Q: The target is a bacterial nucleoside 2-deoxyribosyltransferase, with this sequence: MKSGEGHDEAMVFLAKTLEQKGLVSLLWTSDTVDVTLTEAGWNRIAELERGGSRAESKQVFVAMWFNPLLDGVWENGFRKAINATGYHALRVDLEEHNDKICDVIVAEIRKSQFVVADFTGHRGGVYFEAGFALGLDIPVIWTCKKDELLEIHFDTRQYNHIGWENEEDLFFRLKNRIEATIPA

The starting binder is this nanobody: QVQLQESGGGLVQAGDSLRLSCAASGRSVSDDPMGWFRQAPGKEREFVAASGKKNTVADSVKGRFTISRNNAKNTVYLQMNSLKPEDTAVYYCVAVVEEEDSSGGDGEFYYYWGQGTQVTVSS

Modelled complex:
Amino acid sequence: MKSGEGHDEAMVFLAKTLEQKGLVSLLWTSDTVDVTLTEAGWNRIAELERGGSRAESKQVFVAMWFNPLLDGVWENGFRKAINATGYHALRVDLEEHNDKICDVIVAEIRKSQFVVADFTGHRGGVYFEAGFALGLDIPVIWTCKKDELLEIHFDTRQYNHIGWENEEDLFFRLKNRIEATIPA
Amino acid sequence: QVQLQESGGGLVQAGDSLRLSCAASGRSVSDDPMGWFRQAPGKEREFVAASGKKNTVADSVKGRFTISRNNAKNTVYLQMNSLKPEDTAVYYCVAVVEEEDSSGGDGEFYYYWGQGTQVTVSS
Repeated sequence: MKSGEGHDEAMVFLAKTLEQKGLVSLLWTSDTVDVTLTEAGWNRIAELERGGSRAESKQVFVAMWFNPLLDGVWENGFRKAINATGYHALRVDLEEHNDKICDVIVAEIRKSQFVVADFTGHRGGVYFEAGFALGLDIPVIWTCKKDELLEIHFDTRQYNHIGWENEEDLFFRLKNRIEATIPA
Repeated sequence: QVQLQESGGGLVQAGDSLRLSCAASGRSVSDDPMGWFRQAPGKEREFVAASGKKNTVADSVKGRFTISRNNAKNTVYLQMNSLKPEDTAVYYCVAVVEEEDSSGGDGEFYYYWGQGTQVTVSS
């Protein structure tokens, strides 16, 4: 069931952000938006395909809600599991200015071997970052606190989320998922 | 494998109360998130309430709807008070259940849905 909330807002934000950068062209209707890559957008994709440094990257971008209640989850779950699999976790606070946030997000996702997207708290920015990574064919590992799995948006439910209960549970589940799905 | 059966829907007047029930069978769901969604005609299915370690309700029904669970009966309930015509919808029970895969260890989480029960609130 879809209420026209969170992910609609995240999709609109992503589309407007990319249009602001000149990478896409938007055609708005009352209920939809059509998104088309510009020549600059295609050139940017070609640059990413030729770059190659992402393929050797040990960086993992973690898209998650910046809330003090999740600091332990960040340190002892996400960061610890990512480190244990030979990667370096990075997260970026999404409460900065829109232009600054978009530049940092684009740069760090493009440098990352894969993205971990956690939907606990249902922050629109997380849906946005996950969608951007998917658009670049960067692997996305989907996570969410187990009790909140019923509250995630319909469009993300098609992906197999890690439903975690606590920091230790997240650590083991994420470590196992990375080892199973990310080439060494 | 989980099967969900809703009951308790019906036609009521604005201001009335109803209690929906959802009985799960096939396995115990005491540790699994369960909840309710609703779908009004011509609209998309929307979240109403979830019962897990903590209960949550959608903002649109906060203060009027309460979710509860009886683990001994493998059943979740939605108490709906002060009903309004805008609450008219088909109400669906849902459970998120971790199913073991053949490789063991980490399971996958699957959404199981009931068939729905109609709630109609006349003005």

How does it sit on the target?

A: All structures and outcomes here come from computation, not from laboratory measurement. Residues are numbered sequentially along each chain, without an antibody numbering scheme.

The nanobody gathers Pro33, Phe37, Ala50, Val94, Val96 and Tyr111 around the target's helical Leu150. Its Phe109 lies against the target's Lys146, Leu149, Gly163 and Arg173. Around the edge, binder Thr56 hydrogen-bonds to target Glu151, and binder Glu98 forms a salt bridge with target Arg173.

Q: Does the mutation Thr56 to Ser favour or disfavour binding?

A: It is predicted to do neither. Serine keeps this CDR2 residue's hydrogen bond to the target's Glu151, so threonine's methyl group seems dispensable. The starting design remains the current lead.

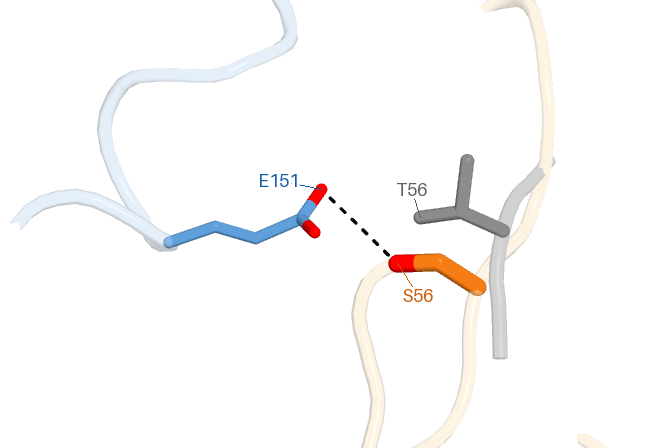
Thr56 to Ser beside the target's Glu151, with the old side chain gray, the new one orange and target residues blue. Here and below, any dashes link polar atoms that lie close in one sampled model; some don't hold up in repeat predictions, and the text doesn't count them.

Q: Do Thr56 to Asp and Tyr111 to Phe together weaken or strengthen binding?

A: They greatly weaken predicted binding, leaving no reliable pose. Aspartate would put a negative charge beside the target's Glu151. In CDR3, phenylalanine lacks the hydroxyl that probably makes Tyr111's hydrogen bond to the backbone of target Leu149. Either could be responsible.

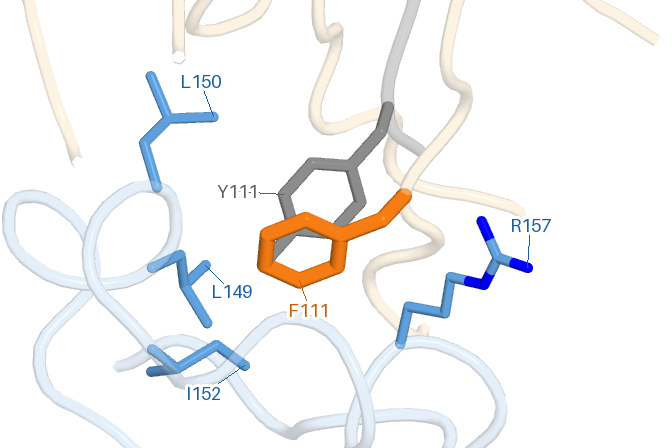
Tyr111 to Phe, with the target's Leu149, Leu150, Ile152 and Arg157.

Q: Does Pro33 to Gln disrupt association with the target?

A: Yes, modelled association is poorer. This CDR1 proline rests against the target's Lys146 and Leu150. Glutamine still meets Leu150 and hydrogen-bonds to the backbone of Asp147, Leu149 and Leu150, but binder Phe37 and Tyr111 lose touch with Leu150 and Leu149, respectively. The new bonds may not repay the cost of burying a polar group.

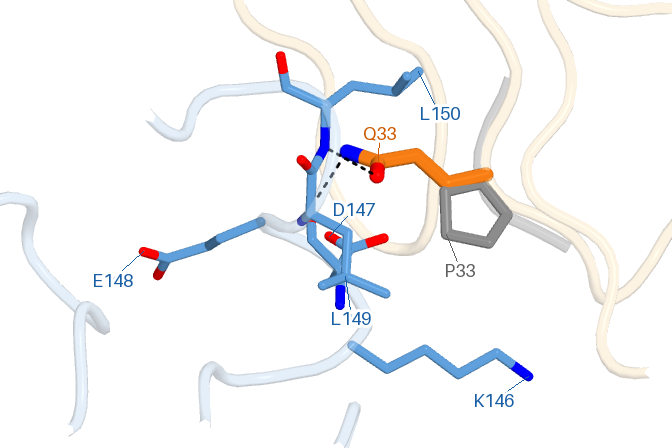
Pro33 to Gln, with the target's Lys146 through Leu150.

Q: What do Asp31 to Tyr and Phe109 to Leu do to binding?

A: They impair it, by prediction. Tyrosine keeps CDR1's backbone hydrogen bond to the target's Lys146. In CDR3, leucine retains target Leu149 and gains His161 and a backbone hydrogen bond to Asn160, but gives up Lys146, Gly163 and Arg173. Binder Val96 and Tyr111 also lose their packing with Leu149. Salt bridges appear elsewhere, yet the pair falls short, and neither mutation can be singled out.

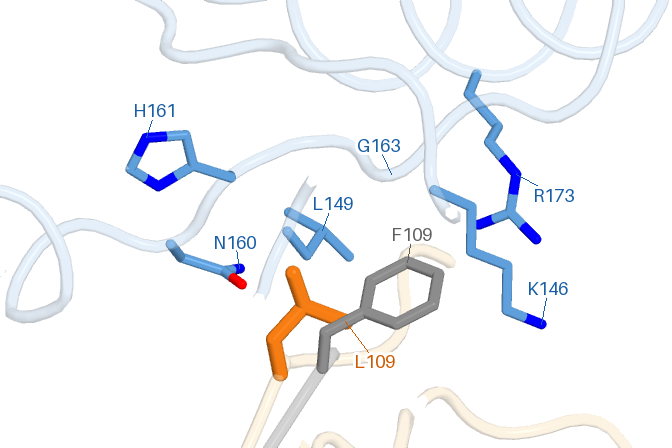
Phe109 to Leu, with the target's Lys146, Leu149, Asn160, His161, Gly163 and Arg173.

Q: Is the Pro33 to Glu variant worth pursuing?

A: No, it is predicted to bind far worse, and the complex cannot be modelled with confidence. A carboxylate replacing proline would sit beside the target's hydrophobic Leu150 and acidic Asp147 and Glu148. Burial and repulsion could explain why it fares even worse than glutamine.

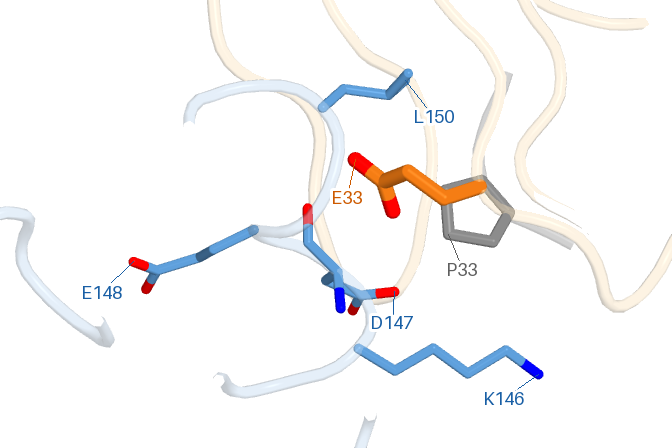
Pro33 to Glu laid onto the earlier design's pose, with the target's Lys146, Asp147, Glu148 and Leu150.

Q: Might Thr56 to Ile be expected to bind more poorly?

A: Yes, much poorer binding is expected, with no dependable pose. Isoleucine cannot make threonine's hydrogen bond and brings extra hydrocarbon up to the target's charged Glu151. Since serine is tolerated, a small polar side chain seems to suit this spot.

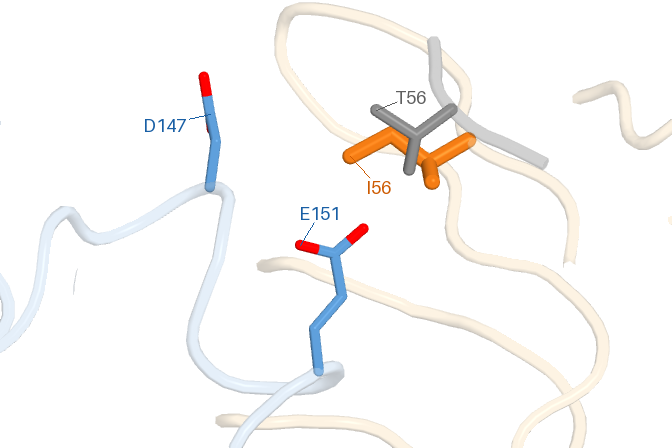
Thr56 to Ile, with the target's Asp147 and Glu151.

Q: Do Gly35 to Ser and Gly107 to Ser favour or disfavour binding?

A: They strongly disfavour it in the prediction, which settles on no clear pose. Gly35 in CDR1 only grazes the target's Leu150, as Gly107 in CDR3 does Arg173. Either site might need glycine's small size or backbone freedom, but such faint contacts do not explain the loss.

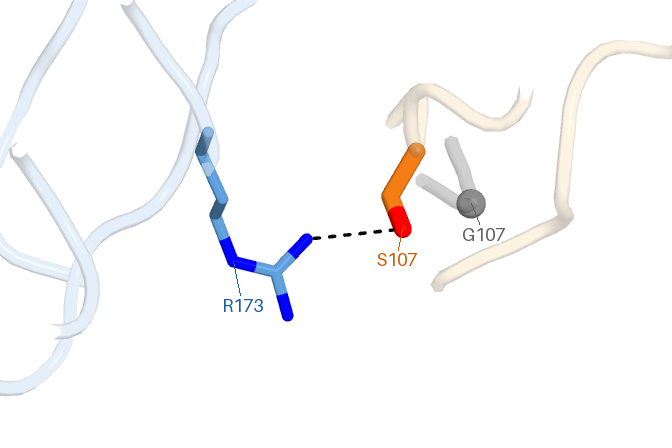
Gly107 to Ser, with the target's Arg173.

Q: Does Phe109 to Lys weaken or strengthen binding?

A: It sharply weakens computed binding, and no convincing pose emerges. Lysine trades the ring lying against the target's Leu149 for a positive charge near Lys146 and Arg173, probably a poor match for both the nonpolar surface and its basic neighbours.

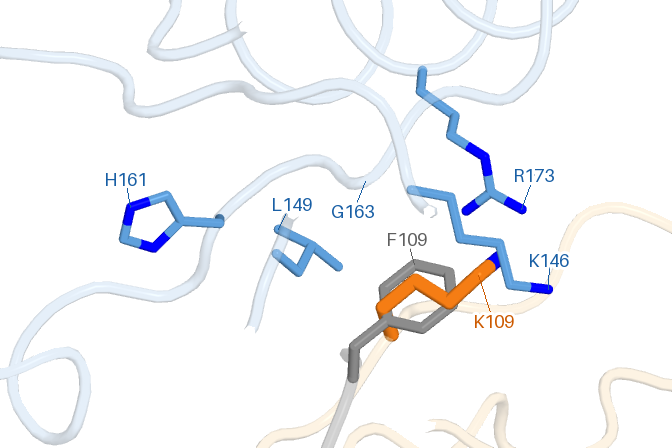
Phe109 to Lys, with the target's Lys146, Leu149, His161, Gly163 and Arg173.

Q: Do Lys54 to Met and Tyr111 to His disrupt association?

A: Yes, predicted association is severely disrupted and the placement becomes uncertain. Methionine removes a positive charge from CDR2 at the fringe of the target's Asp147. Histidine is shorter than tyrosine and may not reproduce its contacts with target Leu149, Leu150 and Arg157. The two effects cannot be separated.

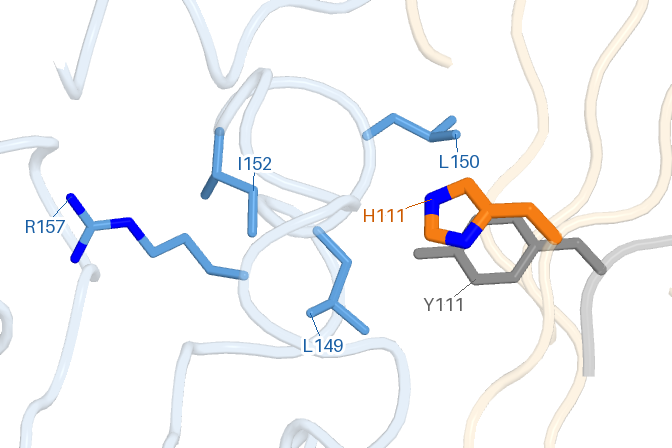
Tyr111 to His, with the target's Leu149, Leu150, Ile152 and Arg157.

Q: What do Phe109 to Met and Tyr111 to Asp do to binding?

A: They leave predicted binding about unchanged, though the pose shifts. Methionine keeps contact with the target's Leu149 and adds a backbone hydrogen bond to Asn160. Aspartate exchanges tyrosine's contacts for a salt bridge with Arg157, while the binder's framework Phe37 and Arg45 reach target Phe154. These gains may offset the losses, so Tyr111 is replaceable in this setting. The current lead stays.

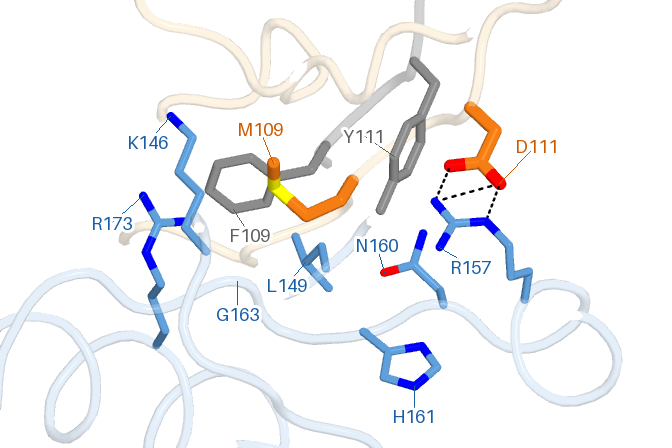
Phe109 to Met and Tyr111 to Asp, with target residues including Leu149, Arg157 and Asn160.

Q: Is the Asp106 to Asn variant worth pursuing?

A: Not for binding, which is computed to be similar. This CDR3 aspartate only skims the target's Arg173, Asn176 and Arg177. Asparagine hydrogen-bonds to Asn176 and the backbone of Arg173, perhaps just making up for the lost attraction to the arginines.

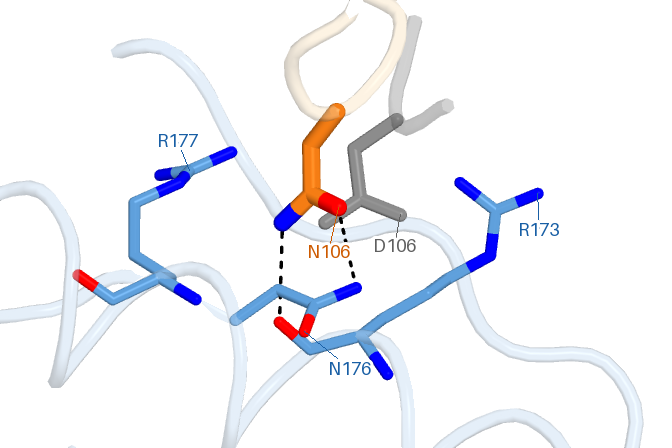
Asp106 to Asn, with the target's Arg173, Asn176 and Arg177.

Q: Might Gly52 to Leu be expected to bind more poorly?

A: No, it is predicted to bind better. Glycine in CDR2 hardly reaches the target's Asp147, whereas leucine settles against both Lys146 and Asp147, apparently filling unused space. Even charged residues offer hydrocarbon surface to lean on. Binder Lys54 gains a salt bridge with target Glu148, and Phe47 meets Leu150, although Phe37 and Tyr111 each lose some packing. This variant becomes the current lead.

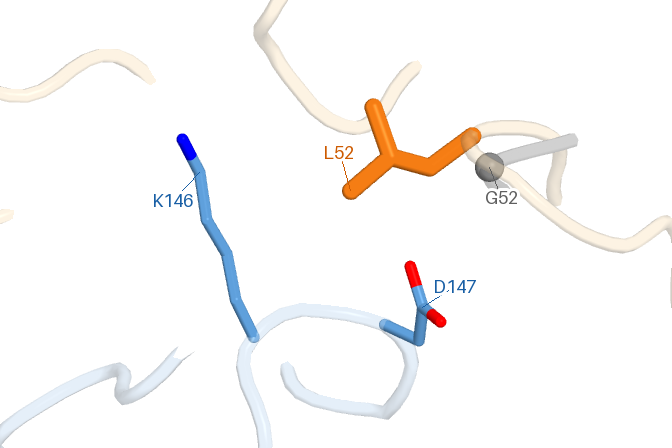
Gly52 to Leu, with the target's Lys146 and Asp147.

Q: Does Glu108 to Tyr favour or disfavour binding?

A: Neither, according to the prediction. Both side chains at this CDR3 position rest against the target's Asn160, suggesting that the contact needs no particular charge. The current lead keeps glutamate.

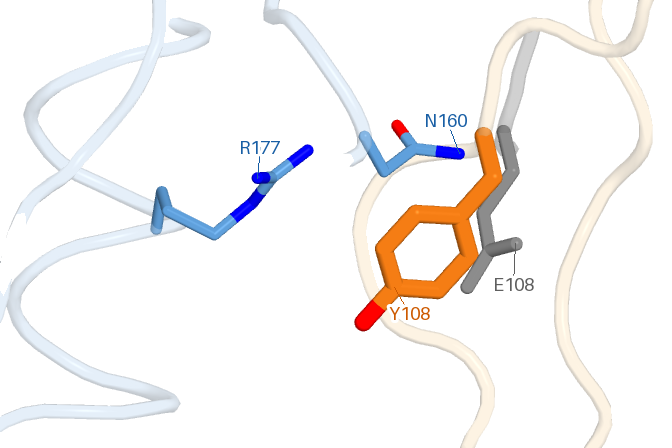
Glu108 to Tyr, with the target's Asn160 and Arg177.

Q: Do Asn55 to Thr and Phe109 to Leu weaken or strengthen binding?

A: Neither; modelled binding is steady. Position 55 in CDR2 makes no lasting target contact with either residue. Leucine again keeps the target's Leu149 and swaps Lys146 and Gly163 for His161 and a backbone hydrogen bond to Asn160. Position 109 thus seems able to do without a ring. The earlier loss may involve Asp31 to Tyr, though the backgrounds differ. Neither mutation is kept.

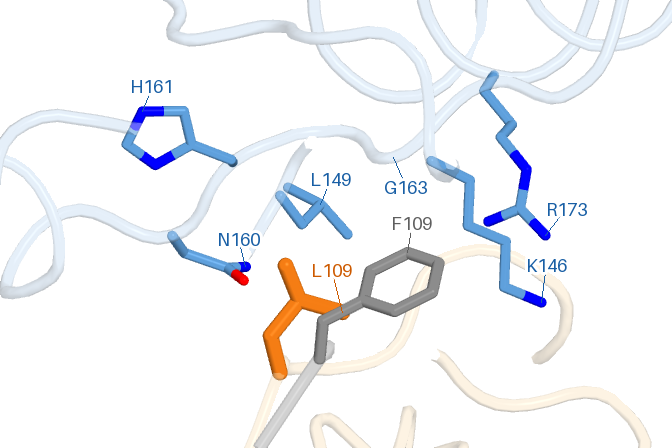
Phe109 to Leu, with the target's Lys146, Leu149, Asn160, His161, Gly163 and Arg173.

Q: Does Gly107 to Tyr disrupt association?

A: Yes, computed association suffers. Glycine has no stable target contact in the current lead, and tyrosine only brushes the target's Asn160 and Arg177, while binder Val96 loses Leu149. The ring gains little and may restrict how CDR3 bends.

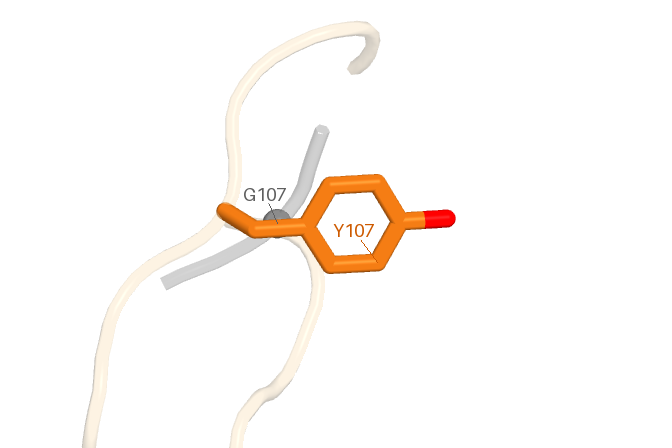
Gly107 to Tyr, with no target residue close enough to be drawn.

Q: What do Pro33 to Leu and Lys53 to Arg do to binding?

A: They enhance predicted binding. Leucine leaves the target's Lys146 and nestles against Asp147, Leu149 and Leu150, plausibly suiting that patch better than glutamine or glutamate. In CDR2, lysine scarcely meets Asp147, but arginine lies against it, hydrogen-bonds to it through the backbone and forms a salt bridge with target Glu165.

Binder Phe37 regains Leu150 and Asp106 pairs with Arg177. Ala50 loses Leu150 and Thr56 loses its bond to Glu151, so that bond is not essential here. The credit belongs to the pair, and both mutations join Leu52 in the current lead.

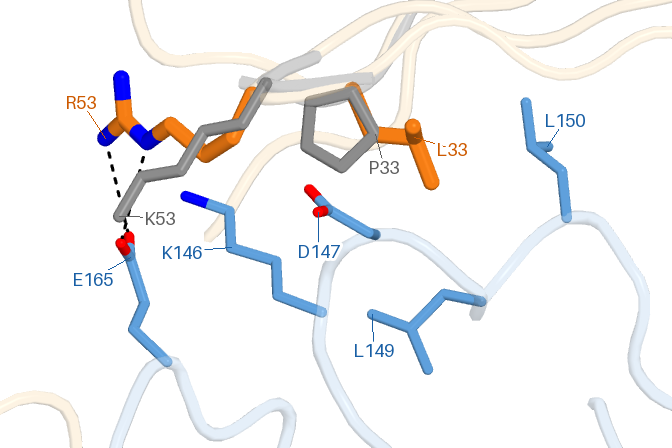
Pro33 to Leu and Lys53 to Arg, with the target's Lys146, Asp147, Leu149, Leu150 and Glu165.

Q: Is the variant with Thr56 to Lys and Val94 to Tyr worth pursuing?

A: No, far worse binding is predicted, with no trustworthy pose. Thr56 now only borders the target's Glu151, and lysine, though opposite in charge, may be too long there. Val94, at the base of CDR3, touches target Leu150, which tyrosine could crowd. Either mutation might be the cause.

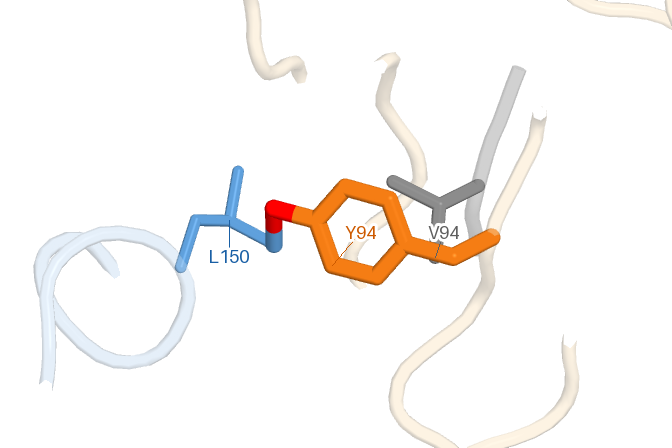
Val94 to Tyr, with the target's Leu150.

Q: Might Gly107 to Tyr with Glu108 to Tyr be expected to bind more poorly?

A: Yes, poorer binding is expected. Tyr107 replaces glycine's glancing contacts with a backbone hydrogen bond to the target's Asn160, and Tyr108 lies against Asn160 as glutamate does. The contacts do not explain the decline, but the single mutations on the previous lead point to position 107.

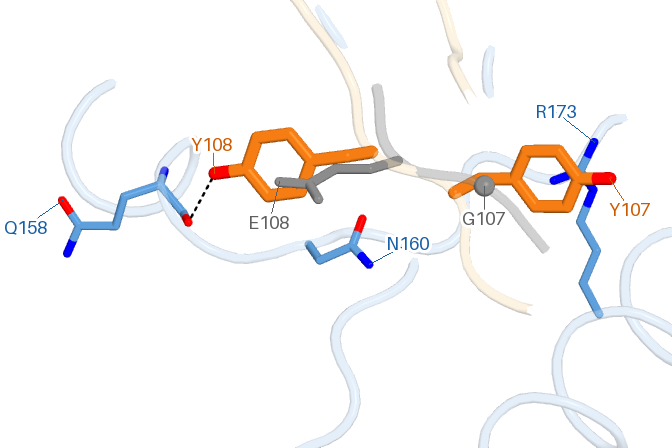
Gly107 to Tyr and Glu108 to Tyr, with the target's Gln158, Asn160 and Arg173.

Q: Which design is best overall?

A: The one carrying Pro33 to Leu, Gly52 to Leu and Lys53 to Arg. It is predicted to bind far better than the start, with moderate confidence in the modelled interface.

Its sequence is: QVQLQESGGGLVQAGDSLRLSCAASGRSVSDDLMGWFRQAPGKEREFVAASLRKNTVADSVKGRFTISRNNAKNTVYLQMNSLKPEDTAVYYCVAVVEEEDSSGGDGEFYYYWGQGTQVTVSS

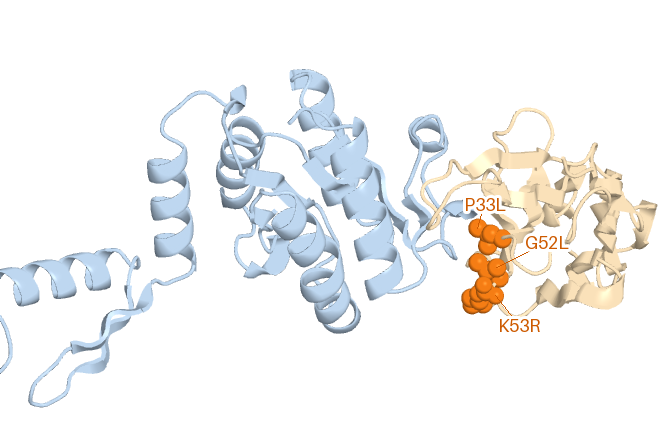
The final complex, with the target pale blue, the binder pale orange and the side chains that differ from the start as orange spheres.

Q: What does this target want from a binder?

A: The predictions favour a hydrophobic cradle for the target's Leu149 and Leu150, built from binder Leu33, Phe37, Phe47, Val94, Val96, Phe109 and Tyr111. Position 109 accepts leucine or methionine in some combinations, while Tyr111 is safest kept, as its only tolerated replacement comes with a shifted pose.

At the rim, they favour Leu52 against the target's Lys146 and Asp147, with complementary charges nearby: binder Arg53 and Lys54 facing Glu165 and Glu148, and binder Glu98 and Asp106 facing Arg173 and Arg177. Positions 106 and 108 allow some variation.

They favour a small hydroxyl side chain at 56 and glycine at 107. They weigh against glutamine or glutamate at 33, isoleucine at 56, lysine at 109 and tyrosine at 107, and extra hydrogen bonds alone do not ensure better predicted binding.